# Nanobody mutations at a helix-and-loop site on an archaeal reductase

A tyrosine follows a tryptophan and a proline in one loop of the target, 2,5-diamino-6-ribosylamino-4(3H)-pyrimidinone 5'-phosphate reductase from Euryarchaeota. Helices and further loops form most of the surrounding site. The structures here are models, so every effect on binding is a prediction, not a measurement.

Target sequence: MLPDVILHTAMSVDGRITNFPADLGLYYGLAAQWNPDAILFGSETVLAAVRENPALEVPPEHEELFTPPPGTKEDPRPLLVIADSRGRVRCWDAIRKWPYMRDVLACCSAATPADYLGYLKERRIGTIVAGDDRIDMRAALEALNRQYGVKVLRVDSGGTLNSVLLHAGVVTEVSVLIHPVIAGGKADPTMSDPLKAGIMDLQVPLLLQSAEVVGDGIVWARYRVQGRKEA

The binder is a nanobody, numbered sequentially rather than by an antibody scheme.

Starting sequence: QVQLVESGGGSVQAGGSLRLSCAASGVSDSPYFMGWFRQAPGKQREFVAAIFWVGSNTYYADSVKGRFTITRDNAKNTMYLQMDSLKPEDTAVYYCNAMIITRPLIPDNYWGQGTQVTVSS

The two are predicted to dock like this:
Amino acid sequence: MLPDVILHTAMSVDGRITNFPADLGLYYGLAAQWNPDAILFGSETVLAAVRENPALEVPPEHEELFTPPPGTKEDPRPLLVIADSRGRVRCWDAIRKWPYMRDVLACCSAATPADYLGYLKERRIGTIVAGDDRIDMRAALEALNRQYGVKVLRVDSGGTLNSVLLHAGVVTEVSVLIHPVIAGGKADPTMSDPLKAGIMDLQVPLLLQSAEVVGDGIVWARYRVQGRKEA
Amino acid sequence: QVQLVESGGGSVQAGGSLRLSCAASGVSDSPYFMGWFRQAPGKQREFVAAIFWVGSNTYYADSVKGRFTITRDNAKNTMYLQMDSLKPEDTAVYYCNAMIITRPLIPDNYWGQGTQVTVSS
């Protein structure tokens, strides 16, 4: 069974996800309302954060006390899941100690380097391996539901992973925070970047569920994805 | 900029109650996640309870489930910990924690100075 999958994105009026001052307080505050069982990140999002703060690859002193026991079904905190088929994310020791989540997981493919899988195993990081050259995101999501009881998953990623999920037909809802700014610029990223994902053509029909003004001139629009389910 | 001020600590006999408060200031929006941690003498700091600032999700360490209740007042940016049926094992310095996520996976993590809770037999 597939979990519900929510894409949640802050964007400009012209559809850019960078190059404007996003209201991150509103973004994350609204994101918490889904009460997700897991939050899925793409590896590029994590690597960008490490480039801005290399201390993320140095674990905080005495932080191991903040990691709750894994696997308790009475712990309602979300899992933090990172999709990393190339095996590039190395900040696991730091992020596993964050108190707002109950555990961290990696999603990888059969092509993920064996030394990276060994690195994860040594740290006892739970790993889902699905697909051959690239992660089979449908299989990975089904494994998250079956093995970890994930029913609601929120995606916090850029356009590449969003396009892979949309193309696979696994997305339930698209949530956008449209900021009152034109952020245009050369090659600025958008919430869906199918060409970077190797997808030649992507068109996904949506049904509006709600639209409201939130904050100063920000429109929060929520759409259900048509044609998702049971595929 | 962000400051966390704990209050409500003190001494109480076993079976008694205390209520801790943590007021957050210097935050333009509400924190995303706030929690209580404690450190007994000679021990490492351990998780006690936490709350998401939006929604109703609360988390409790097994050792305090059913005895402690975490709540929030969003208008005052204040988190509370009601501690009932206190045991000598609950004796520790209690620290307020706030996590504010301003960028993906770059948490701003803030700690209070701590408030002493002493439970005598």

## V54Q

Binder V54 lies in CDR2, with no assignable contacts because the starting design lacks a reliable pose. For this binder, V54Q is predicted to hinder binding. The polar glutamine leaves the pose uncertain, so contacts cannot explain the loss.

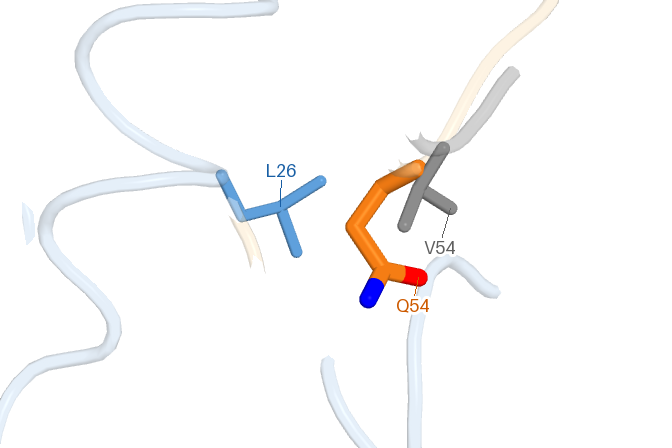
V54Q near target L26, with the old binder laid onto the new pose; the old side chain is gray, the new one orange and the target's residues blue. In every panel, a dashed line is a polar contact in that particular model; some don't hold up in repeat predictions, and the text doesn't count them.

## I106M

This mutation replaces a branched CDR3 residue, whose partners are unknown, with flexible methionine. Due to I106M, the modelled interaction is undermined. Again no dependable pose emerges.

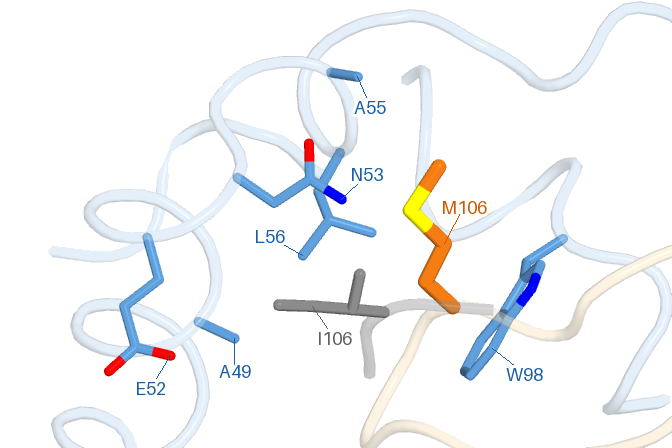
I106M with target A49, E52, L56 and W98.

## L105M

The neighboring CDR3 leucine, also without known partners, receives the same replacement. The L105M mutant is predicted to be affinity-reducing. Its placement remains unresolved, as does the cause.

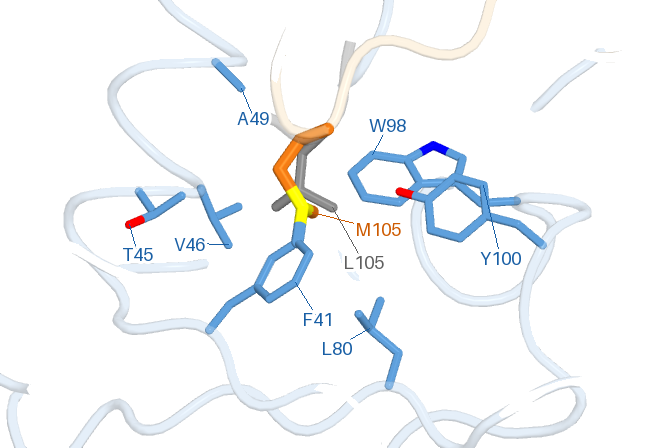
L105M with target F41, V46 and W98.

## I101V and L105M

Here L105M accompanies the shortening of I101, another unplaced CDR3 residue. This variant is computed to engage the target less strongly than the starting design. It has no convincing pose, and since L105M alone also fares worse, little can be concluded about valine.

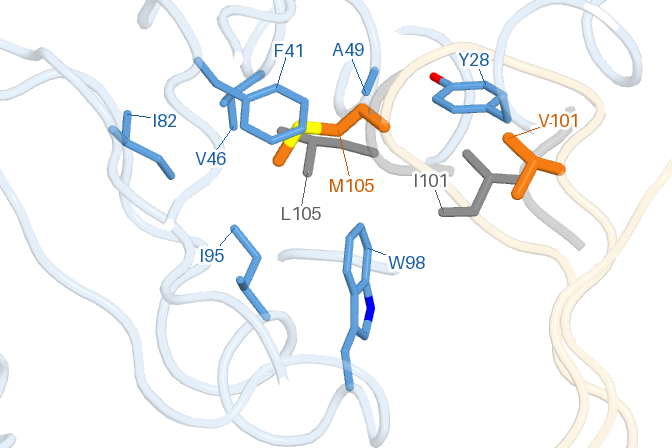
I101V and L105M with target Y28, F41, V46 and W98.

## D29F and T102S

Binder D29 in CDR1 becomes aromatic, while T102 in CDR3 loses a methyl group; neither has established contacts. Predicted engagement likely remains steady. The pose is still uncertain, and the starting design is retained.

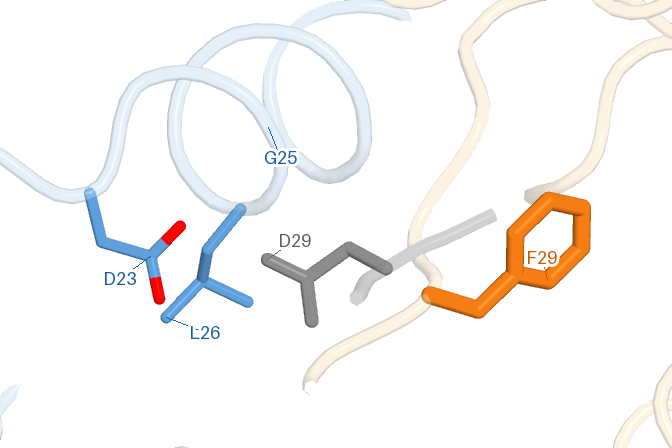
D29F with target D23, G25 and L26.

## N57V

The polar CDR2 residue N57, likewise unplaced, becomes valine. For this binder, N57V is predicted to help binding, and the variant becomes the best design so far. A credible pose now appears, with V57 against target A32. A small hydrophobic side chain plausibly suits this helical alanine, whose methyl group offers asparagine no hydrogen bond.

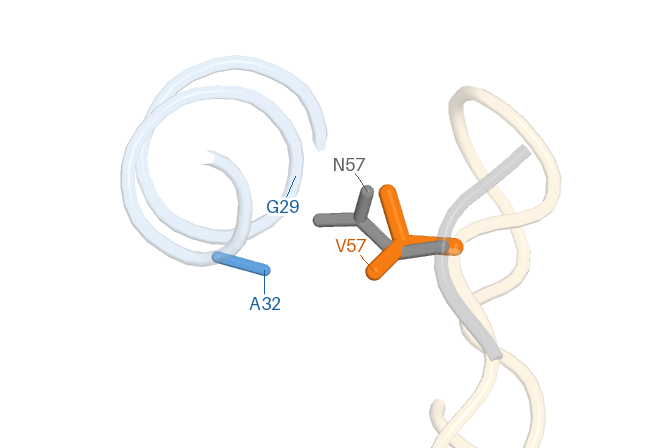
N57V with target G29 and A32, the old binder laid onto the new pose.

## Y32V and I101V

Binder Y32 in CDR1 has no stable contact, whereas I101 rests against target Y28. Due to Y32V and I101V, the modelled interaction is reinforced, and both are carried forward. Both valines meet Y28, although binder M99 and I106 lose their respective contacts with target P99 and L56. Two compact side chains may fit around the ring more easily, but neither can be credited alone.

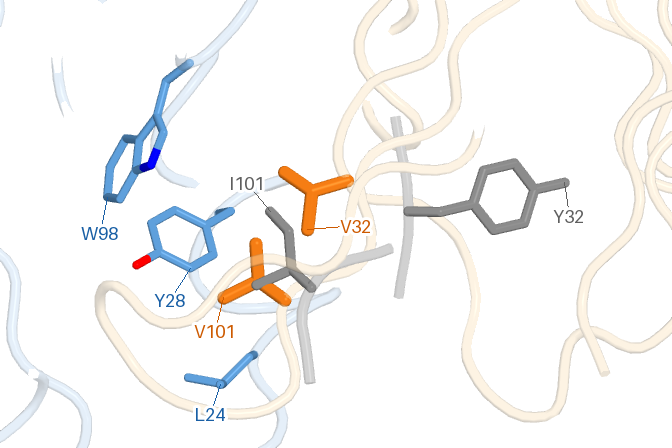
Y32V and I101V with target L24, Y28 and W98.

## G35K

Binder G35, in CDR1, forms a backbone hydrogen bond with target Y100. The G35K mutant is predicted to be strongly affinity-reducing and is discarded. The binder no longer has a reliable pose. Glycine probably leaves room for the tyrosine to reach the backbone, an approach that a long, charged lysine would obstruct.

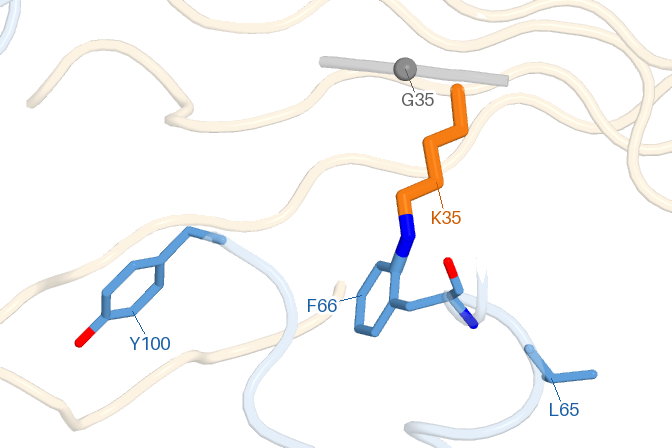
G35K with target L65, F66 and Y100.

## R103N

In CDR3, R103 lies against target E52 and forms a salt bridge with it. The R103N variant is computed to engage the target about as strongly as the best design so far, which keeps its arginine. Asparagine only grazes target A49, while binder M99 gains contact with target W98. The salt bridge may contribute little, or the new packing may offset its loss.

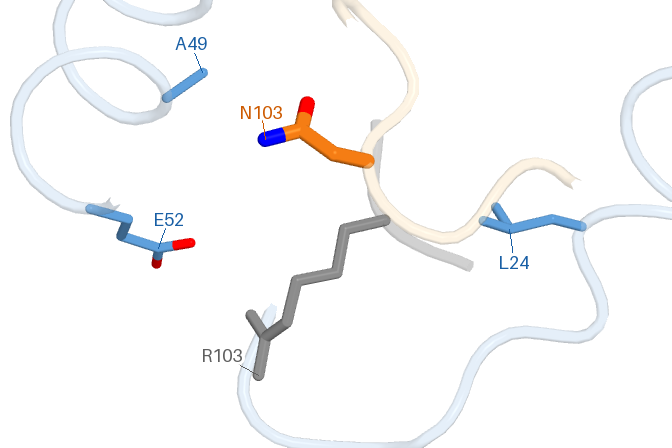
R103N with target L24, A49 and E52.

## V32Y and F33D

These adjacent CDR1 residues contact different target tyrosines: V32 meets Y28, and F33 meets Y100. With V32Y and F33D, predicted engagement likely fades, and neither is kept. The restored tyrosine finds no stable partner, aspartate scarcely reaches Y100, and binder Y59 loses its hydrogen bond to target N35. Reduced nonpolar cover of both rings is a plausible cause, though the two effects cannot be separated.

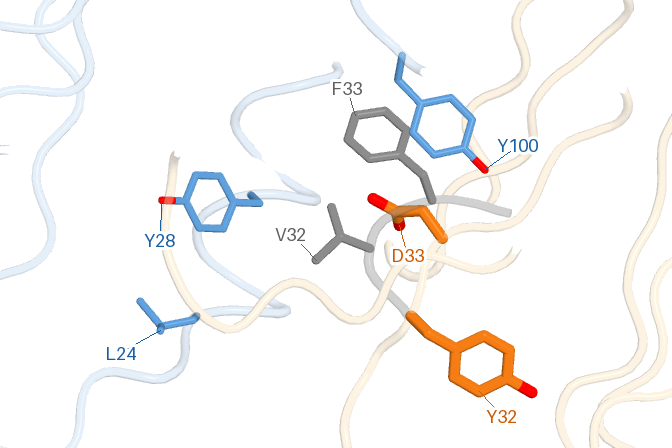
V32Y and F33D with target L24, Y28 and Y100.

## Y59F and L105N

Binder Y59 in CDR2 hydrogen-bonds to target N35 and leans on P76, while L105 sits among target F41, V46 and W98. Together, Y59F and L105N are predicted to hinder binding, so both are dropped. Phenylalanine retains P76 but lacks the hydroxyl for the hydrogen bond. Asparagine leaves the hydrophobic cluster and merely brushes target Y28. A polar amide seems ill suited to that cluster, but either mutation could contribute.

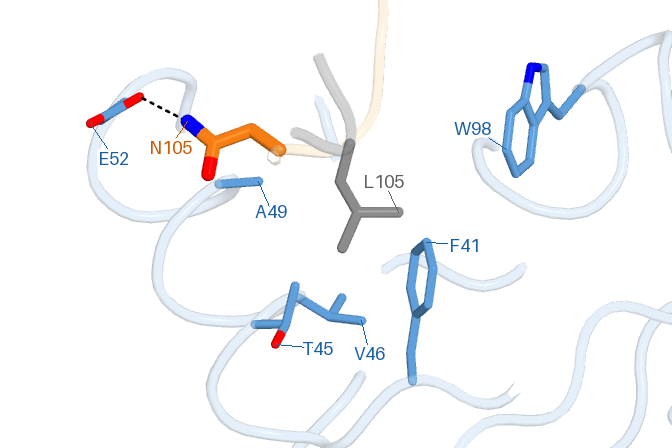
L105N with target F41, V46 and W98.

## F33L

The binder's F33, which rests on target Y100, is replaced by leucine. Due to F33L, the modelled interaction is greatly reinforced, giving a new best design so far. Leucine keeps the Y100 contact, and the contacts of CDR2 shift. Binder F52 gains target Y28, V54 exchanges target G29 for G25 and L26, and Y59 loses target N35 and P76. A smaller side chain that remains hydrophobic may let the binder settle better against the helix. The gain also suggests that the N35 hydrogen bond is dispensable.

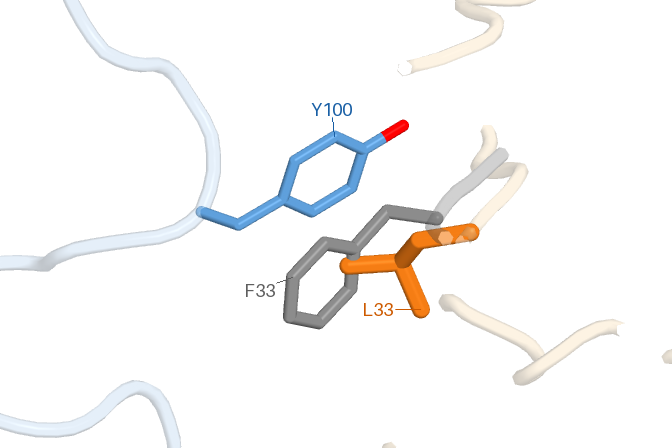
F33L with target Y100.

## S56G and I106L

Binder S56 in CDR2 has no persistent partner, and I106 contacts target A49. The S56G and I106L double mutant is predicted to be affinity-enhancing, and both mutations are adopted. Glycine also lacks a steady contact, while leucine reaches both A49 and E52 of the target. Leucine's branching may fit this helix better, or glycine may ease the CDR2 turn; their contributions are not isolated.

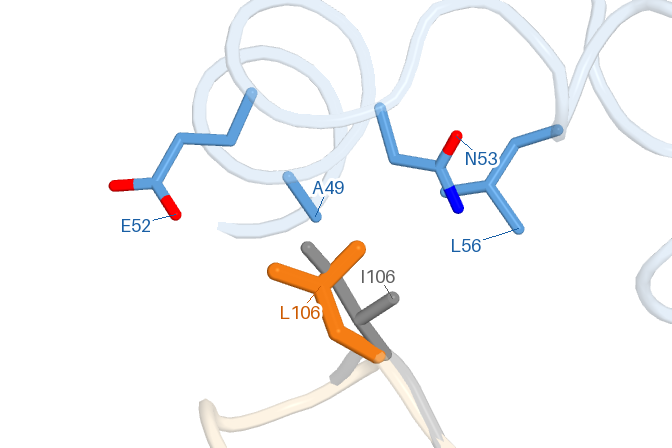
I106L with target A49, E52, N53 and L56.

## F52Y and T102R

Binder F52 in CDR2 covers target Y28, G29 and A32, whereas T102 only skims target L24. The F52Y and T102R variant is computed to engage the target about as strongly as the best design so far and is not adopted. Both positions keep their partners, suggesting that the added hydroxyl and charge find little use. Binder D62 also comes close to the like-charged target E74, at no evident net cost.

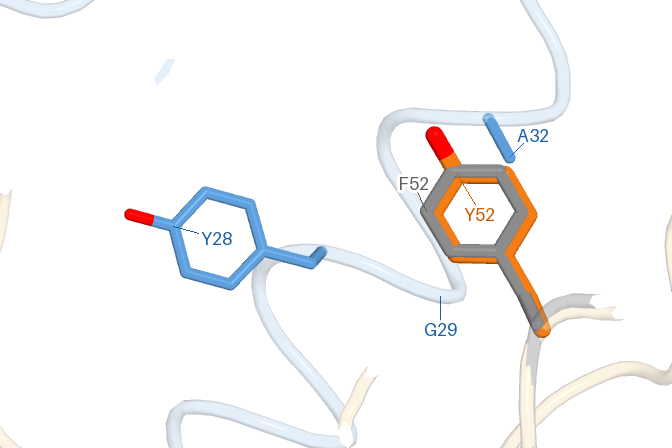
F52Y with target Y28, G29 and A32.

## Y32V, F33L, S56G, N57V, I101V and I106L combined

The best design overall carries these six mutations. It has a confidently modelled interface and is predicted to bind far better than the start.

Final sequence: QVQLVESGGGSVQAGGSLRLSCAASGVSDSPVLMGWFRQAPGKQREFVAAIFWVGGVTYYADSVKGRFTITRDNAKNTMYLQMDSLKPEDTAVYYCNAMIVTRPLLPDNYWGQGTQVTVSS

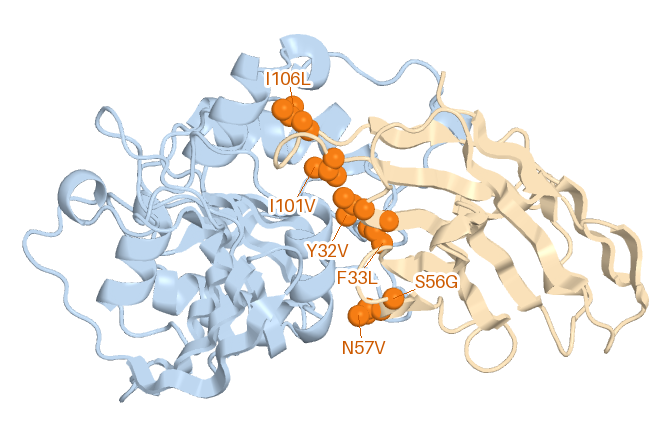
The final complex, with the target pale blue, the binder pale orange and side chains that differ from the start as orange spheres.

The predictions favor a largely hydrophobic interface built around two target tyrosines. Y100 is surrounded by binder L33, F37, A50, N97 and M99, with hydrogen bonds from N97 and the G35 backbone. Here the models favor glycine at binder position 35 and leucine over phenylalanine at 33. The target helix bearing Y28 takes compact valines at binder positions 32, 54, 57 and 101, together with an aromatic ring at 52.

In CDR3, the predictions favor leucine at 105, against target F41, T45, V46 and W98, and at 106, against A49 and E52. Binder F37, F47, Y59 and W111 add packing on the target loops bearing P76 and P99.

The polar contacts to target E52 and N35 appear replaceable. The models argue most clearly against lysine at binder position 35 and, more tentatively, against aspartate at 33, glutamine at 54, asparagine at 57 or 105, and methionine at 105 or 106.